# Substitutions in a minibinder against an OmpA-like domain

The target was the OmpA-like domain-containing protein from Eubacterium ramulus.

Target sequence: MLDHPQNSVYVVGCTASATGKEDFCQTLSAARASAVVELLKNFGVPAEQMKAVGMGSRAPWHVPDLDASGHQIEEYAKQNRCVVILDTLDPEYGEVVASYF

Starting binder: SSSYKKLNQDDLKKMAKDYAKEAAEKGGSAAKLALELMSKIEDDSDDESALVIIIIIILFILRQ

The predicted pose of the binder on its target:
């Protein structure tokens, strides 16, 4: 779609830190991102405009959600249990997300 | 200065639930079961696992 390459988005899955080891967080976040892409396709968003990836608990917008003793701070953890939709050309985050592909 | 859209667990549950309601209105037996399960899971709904289960159910419906 030549007139739409600039309208592509990343669909980025994210988890809380205490969800598990980072391998599990990566797997869960990738599955979450893929599920959102499938839902959006059914709502009419073209598949070629979306690039799904999981960043586990290591996305650059991740809010630190463990206290000094390593216990989960639920108020922050729930902010991290999310999917983020981001323009692929985003000046702050586009390059770091791209590095995960 | 970044602009992005964040979909939290409540947003994702609503999207999945809205899709399942549309599928159930079209007579889908799997979709009706999914809605029943989602309403039971919503009572415990801040768990990462509950969200994953809801999304997997919706993806299963999508594959029918």
């Amino acid at each position: 779609m030549l007139d739409h390459p600039q309208n592509s988005v990343y669909v980025v899955g994210c988890t809380a830190s205490a969800t598990g080891k980072e391998d599990f967080c990566q797997t869960l976040s990738a599955a979450r991102a893929s599920a959102v892409v499938e839902l959006l396709k059914n709502f009419g968003v073209p598949a070629e405009q979306m690039k799904a990836v999981g960043m586990g608990s290591r996305a650059p917008w991740h809010v630190p959600d463990l206290d000094a003793s390593g216990h989960q701070i639920e108020e922050y953890a729930k902010q991290n249990r999310c999917v983020v939709i981001l323009d692929t050309l985003d000046p702050e985050y586009g390059e770091v997300v791209a590095s995960y592909f | 200065s970044s602009s992005y859209k964040k979909l939290n667990q409540d947003d994702l549950k609503k999207m999945a639930k809205d899709y399942a309601k549309e599928a159930a209105e079209k007579g889908g037996s799997a979709a009706k079961l999914a809605l029943e399960l989602m309403s039971k899971i919503e009572d415990d709904s801040d768990d990462e696992s509950a969200l994953v289960i809801i999304i997997i159910i919706i993806l299963f419906i999508l594959r029918q």

All structures and effects on binding described here were computed by structure prediction, and none was measured.

## The binder's strand and first helix

The first design put alanine in place of the binder's Leu7 and was a poorer predicted binder than its parent sequence, meaning the best design up to that point. Leu7 had paired through its backbone with target Val83 and laid its side chain against target Val83 and Ile85. The alanine design could not be placed reliably, which suggested that the strand pairing needed hydrophobic bulk to support it.

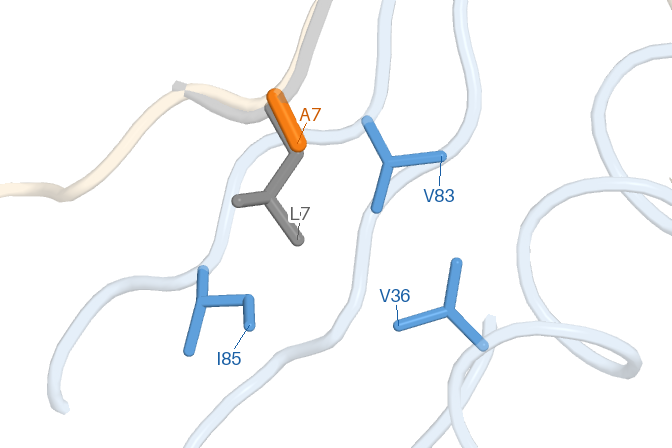
Alanine in place of Leu7 near target Val36, Val83 and Ile85, with the old side chain gray, the new one orange and target residues blue. Only one of the repeated predictions is pictured each time, with dashes for its possible hydrogen bonds; some don't hold up in repeat predictions, and the text doesn't count them.

Tyrosine in place of Leu12, in the binder's first helix, was predicted to diminish binding. The leucine had rested against target Arg32 and Val83, whereas the tyrosine design had no convincing binding mode. A rigid ring may have been too large for this space between the target's helix and strand.

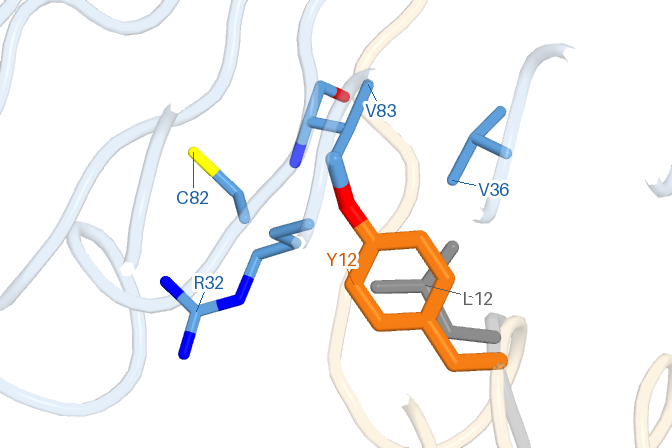
Tyrosine in place of Leu12, with target Arg32, Val36, Cys82 and Val83.

With leucine in place of Tyr19, the design was a far better predicted binder and became the parent sequence. Tyr19 had lain against target Asn42 and Phe43, while the leucine met target Leu39. Elsewhere, binder Gln9 gained a hydrogen bond to target Arg32, and binder Val52 moved from target Leu28 to Ala31 and Arg32. The smaller side chain probably let the binder settle differently along the whole target helix.

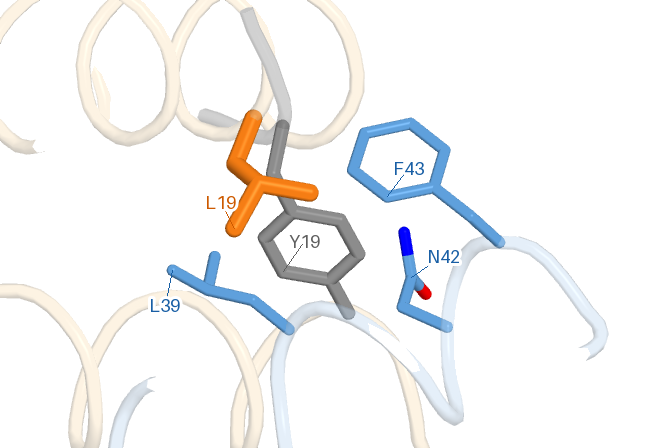
Leucine in place of Tyr19, with target Leu39, Asn42 and Phe43.

## The strand pairing and its surroundings

The next design combined aspartate in place of Tyr4, histidine in place of Leu7 and phenylalanine in place of Val52, and was predicted to diminish binding sharply. No dependable complex emerged. Tyr4 had covered target Val84, Leu86 and Tyr93, a surface ill suited to a charge. Leu7 had paired with the target strand, and Val52 had sat against target Ala31 and Arg32, where a ring might not fit. Any of these substitutions could have been responsible.

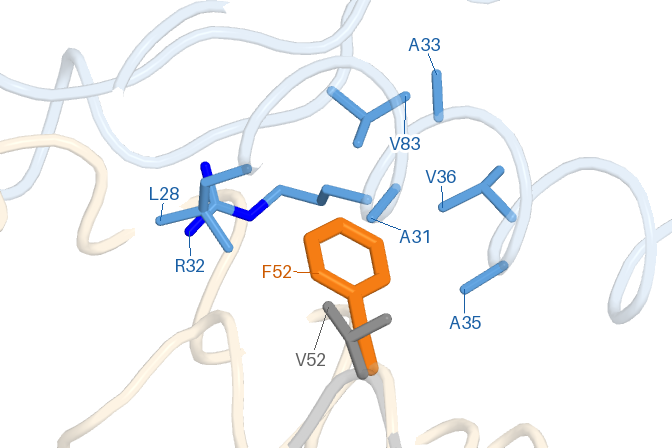
Phenylalanine in place of Val52, overlaid on the parent's pose, with nearby target residues including Ala31, Arg32 and Ala35.

Aspartate in place of Gln9 gave a poorer predicted binder. The glutamine had hydrogen-bonded to target Arg32 and leaned on target Arg81. The aspartate formed salt bridges with both and a backbone hydrogen bond with Arg81, but binder Leu19 lost touch with target Leu39. Exposed salt bridges often return little once the cost of shedding water is paid, and these may not have offset the lost packing.

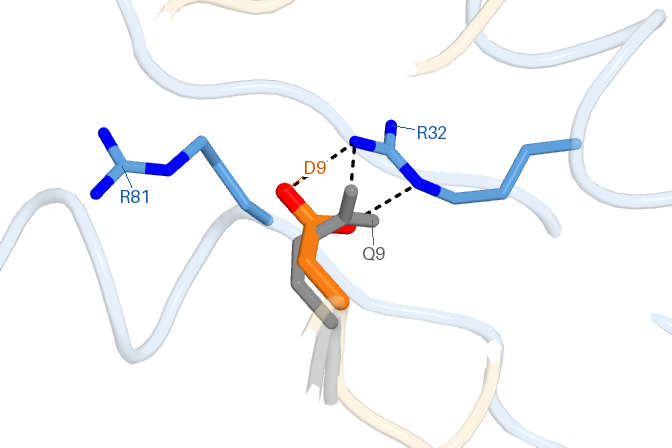
Aspartate in place of Gln9, with target Arg32 and Arg81.

Binding was also predicted to diminish with arginine in place of Lys5. Both residues made the same backbone hydrogen bond with target Ile85. Binder Ile56 lost its contact with target Ala35, but nothing at the substituted position explained the result.

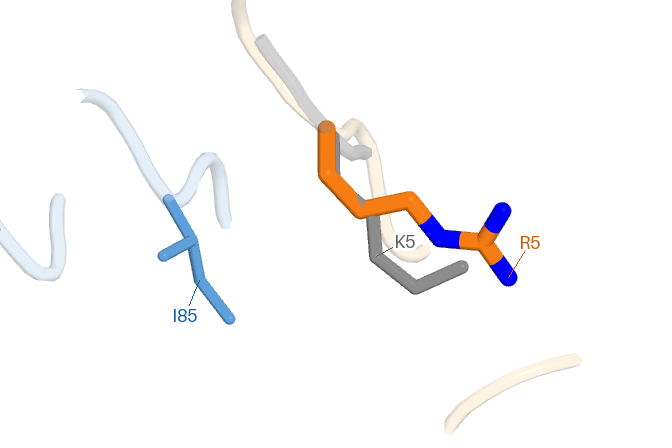
Arginine in place of Lys5, with target Ile85.

Tyrosine in place of Gln9 made a much poorer predicted binder. Where the glutamine had fitted beside target Arg32 and Arg81, the tyrosine left the binder's position uncertain. Taken with the aspartate design, this suggested a preference for a flexible, neutral side chain.

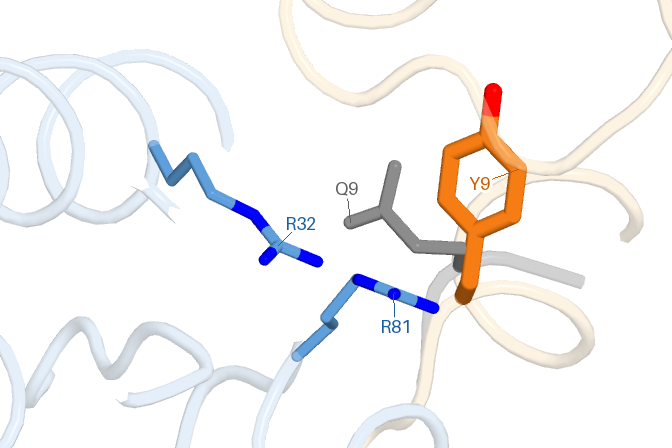
Tyrosine in place of Gln9, with target Arg32 and Arg81.

A design with glutamine in place of Leu7 was predicted to diminish binding greatly. The parent's backbone pairing with target Val83 gave way to an unresolved binding mode. Glutamine is close to leucine in size but polar, so, alongside the alanine and histidine designs, it pointed to a need for both bulk and hydrophobicity here.

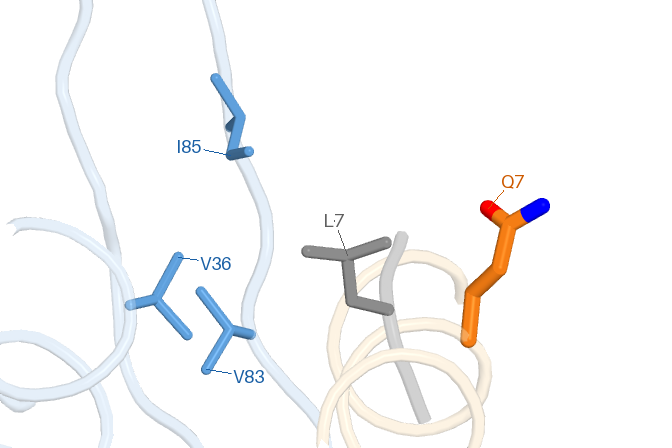
Glutamine in place of Leu7, overlaid on the parent's pose, with target Val36, Val83 and Ile85.

## Along the target helix

Leucine in place of Arg63, near the end of the binder's third helix, yielded a poorer predicted binder. The arginine had formed a salt bridge with target Glu38, despite lying near the like charge of target Lys41. The leucine made no lasting contact, and binder Gln9 and Leu12 came away from target Arg32. Losing a polar anchor may have let the binder shift.

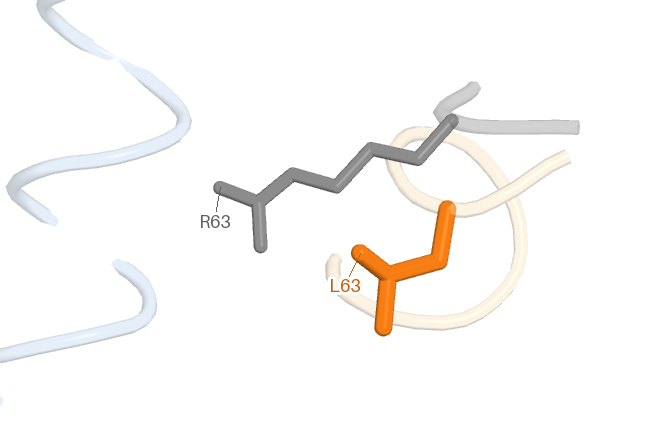
Leucine in place of Arg63, with the parent overlaid on the new pose and no target residue near enough to draw.

With glutamine in place of Leu62, binding was predicted to diminish steeply. Leu62 had only grazed target Asn42, yet the new design could not be positioned with any certainty. So slight a contact did not account for this, and the leucine may have mattered for the binder's own fold.

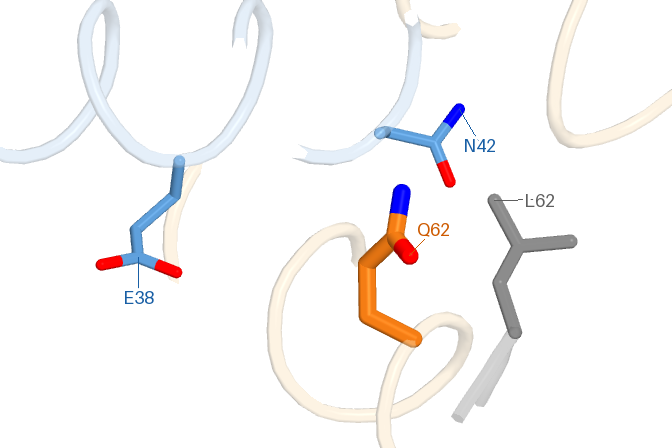
Glutamine in place of Leu62, overlaid on the parent's pose, with target Glu38 and Asn42.

Glutamine in place of Leu19, aspartate in place of Glu22 and lysine in place of Arg63 together produced a poorer predicted binder. Gln19 still met target Leu39, though a polar amide is a less natural partner for it. Asp22 lacked the glutamate's faint contact with target Asn42, and Lys63 did not keep the salt bridge to target Glu38. These effects could not be separated.

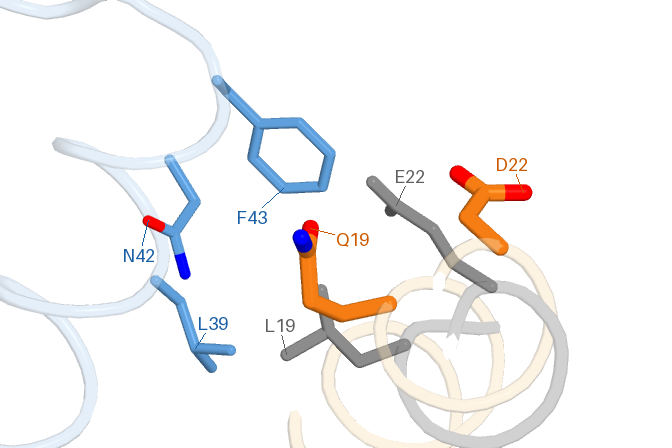
Glutamine in place of Leu19 and aspartate in place of Glu22, with target Leu39, Asn42 and Phe43.

## Around the target's arginines

The design with arginine in place of Leu12 was a far poorer predicted binder. The new side chain reached target Val36, but brought a positive charge close to target Arg32, against which the leucine had packed. Binder Gln9 lost its hydrogen bond to that arginine, and binder Glu48 its salt bridge to target Arg81. Repulsion probably contributed, and both this and the tyrosine design were consistent with a site suited to a modest aliphatic residue.

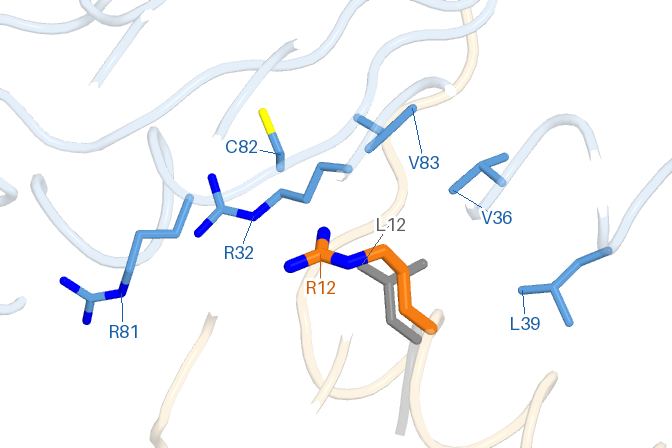
Arginine in place of Leu12, with surrounding target residues including Arg32, Val36 and Val83.

Threonine in place of Asn8, in the binder's strand, was predicted to boost binding and was carried forward. Both residues merely brushed target Arg81 and Cys82, the threonine also skimmed target Lys78, and binder Lys6 stopped packing against target Gln79. The contacts offered little explanation, though β-branched threonine favors an extended backbone and may have steadied the strand.

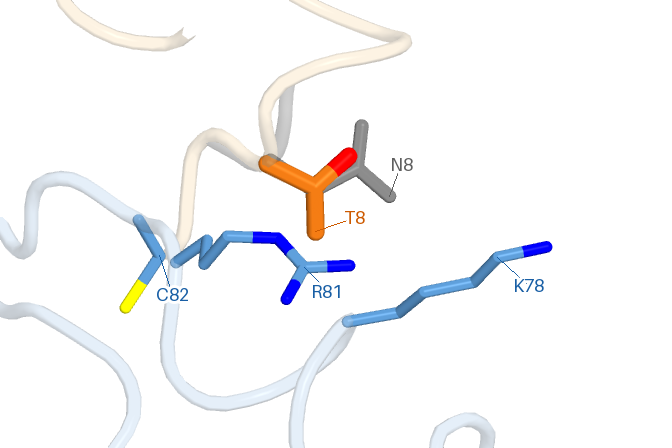
Threonine in place of Asn8, with target Lys78, Arg81 and Cys82.

## The binder's third helix

Glycine in place of Ile56, serine in place of Leu59 and asparagine in place of Arg63 gave a better predicted binder, which became the parent sequence. Gly56 gave up the isoleucine's contact with target Ala35, which binder Ile55 now touched. Leu59 had packed against target Glu38, Leu39 and Asn42, whereas Ser59 hydrogen-bonded to Glu38 and Asn42. Asn63 traded the salt bridge with target Glu38 for a hydrogen bond to Asn42, and binder Leu19 gained target Asn42 and Phe43. Shorter side chains may have let the helices draw closer, but no single substitution could be credited.

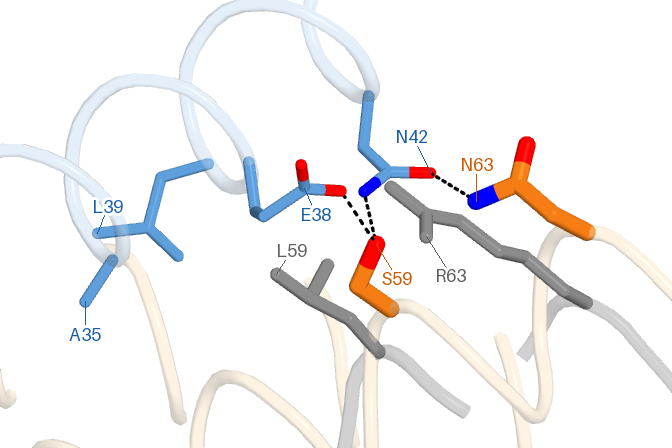
Serine in place of Leu59 and asparagine in place of Arg63, with target Ala35, Glu38, Leu39 and Asn42.

Another design carried aspartate in place of Gln9, methionine in place of Glu22 and leucine in place of Ser59, and was predicted to diminish binding severely. Asp9 again formed a salt bridge with target Arg32, while binder Leu12 lost that residue and binder Glu48 lost its bridge to target Arg81. Position 22 made no persistent contact before or after. Leu59 restored the earlier packing at the expense of the hydrogen bonds to target Glu38 and Asn42. Asp9 had been unfavorable alone, so the loss could not be assigned simply to Leu59.

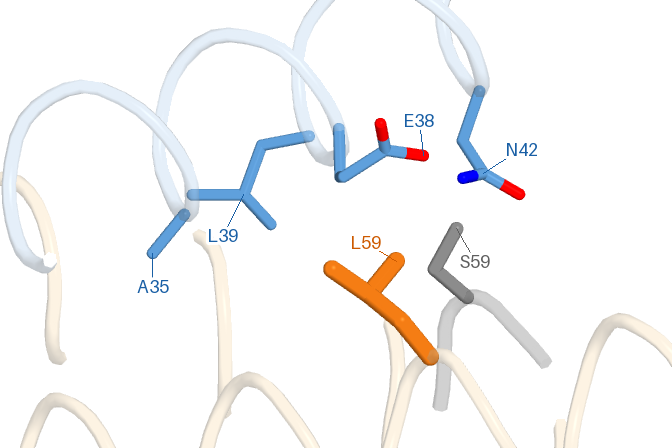
Leucine in place of Ser59, with target Ala35, Glu38, Leu39 and Asn42.

## The binder's N-terminal segment and helical contacts

Arginine in place of Lys6 left predicted binding essentially unchanged, and the lysine was kept. Each hydrogen-bonded to the backbone of target Gln79 and lay across target Cys82 and Val84. A long aliphatic stem with a hydrogen-bond donor at its tip apparently served in either form.

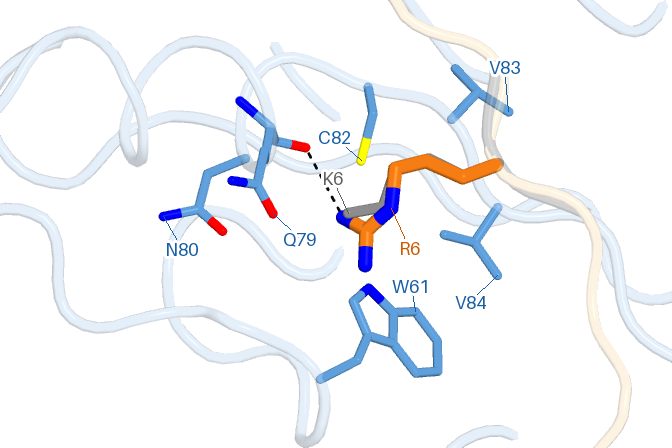
Arginine in place of Lys6, with nearby target residues including Gln79, Cys82 and Val84.

Alanine in place of Ser1, isoleucine in place of Leu19 and lysine in place of Val52 resulted in a much poorer predicted binder. Position 1 hardly met target Pro91 in either design. Leu19 had engaged target Leu39, Asn42 and Phe43, but Ile19, which branches nearer the backbone, only just reached Leu39. Lys52 lost the valine's packing on target Ala31 and Arg32, perhaps repelled by the arginine. Either of the latter substitutions could have driven the decline.

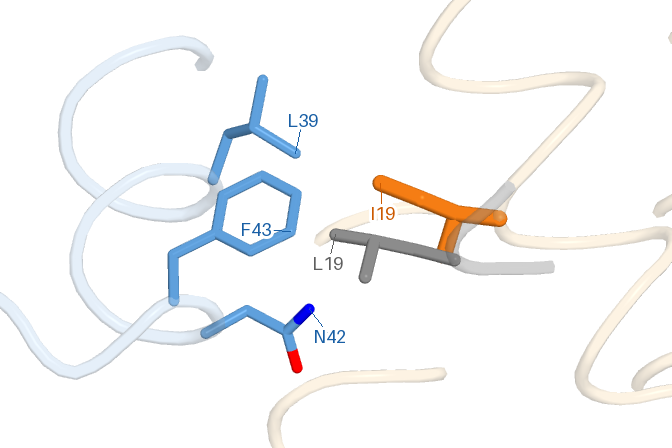
Isoleucine in place of Leu19, with target Leu39, Asn42 and Phe43.

## What the target asks of a binder

The best design overall carried Thr8, Leu19, Gly56, Ser59 and Asn63. It was a far better predicted binder than the starting sequence, and its interface was modelled with confidence.

Final binder: SSSYKKLTQDDLKKMAKDLAKEAAEKGGSAAKLALELMSKIEDDSDDESALVIIIGIISFILNQ

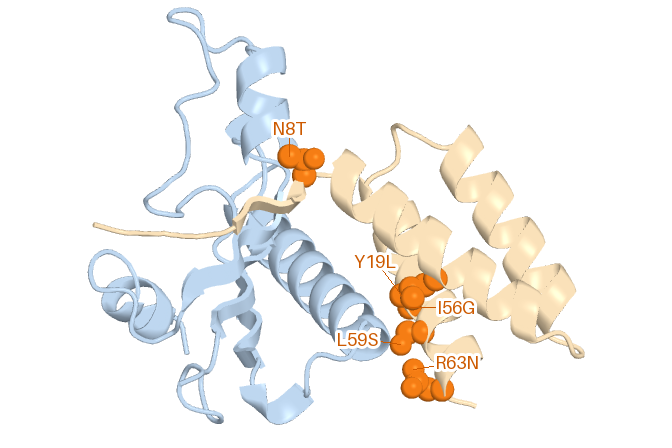
The final complex, with the target pale blue, the binder pale orange and the side chains that differ from the start as orange spheres.

The predictions favored a binder that paired with the target's strand while covering the neighboring helix. Binder Lys5 and Leu7 made the backbone bonds to target Ile85 and Val83, and position 7 called for a sizable hydrophobic side chain. Binder Tyr4 covered target Trp61, Val84, Leu86 and Tyr93. Lysine or arginine served at binder position 6, and threonine was preferred to asparagine at 8.

Along the target helix, the predictions favored medium-sized nonpolar side chains: binder Leu12 against Arg32 and Val36, Met15 and Leu19 against Leu39 and Phe43, Val52 against Ala31, and Ile55 against Ala35 and Leu39. Binder Leu62 was worth keeping despite its modest contact. Neutral Gln9 and acidic Glu48 on the binder suited the patch formed by target Arg32 and Arg81. Small polar residues at binder positions 59 and 63 suited target Glu38 and Asn42, though they were favored only as a set with Gly56.

The predictions argued against tyrosine at binder positions 9, 12 and 19, a small or polar residue at 7, glutamine at 62, and added positive charge beside target Arg32. They also disfavored aspartate at binder position 9, whose new salt bridges came with lost packing elsewhere.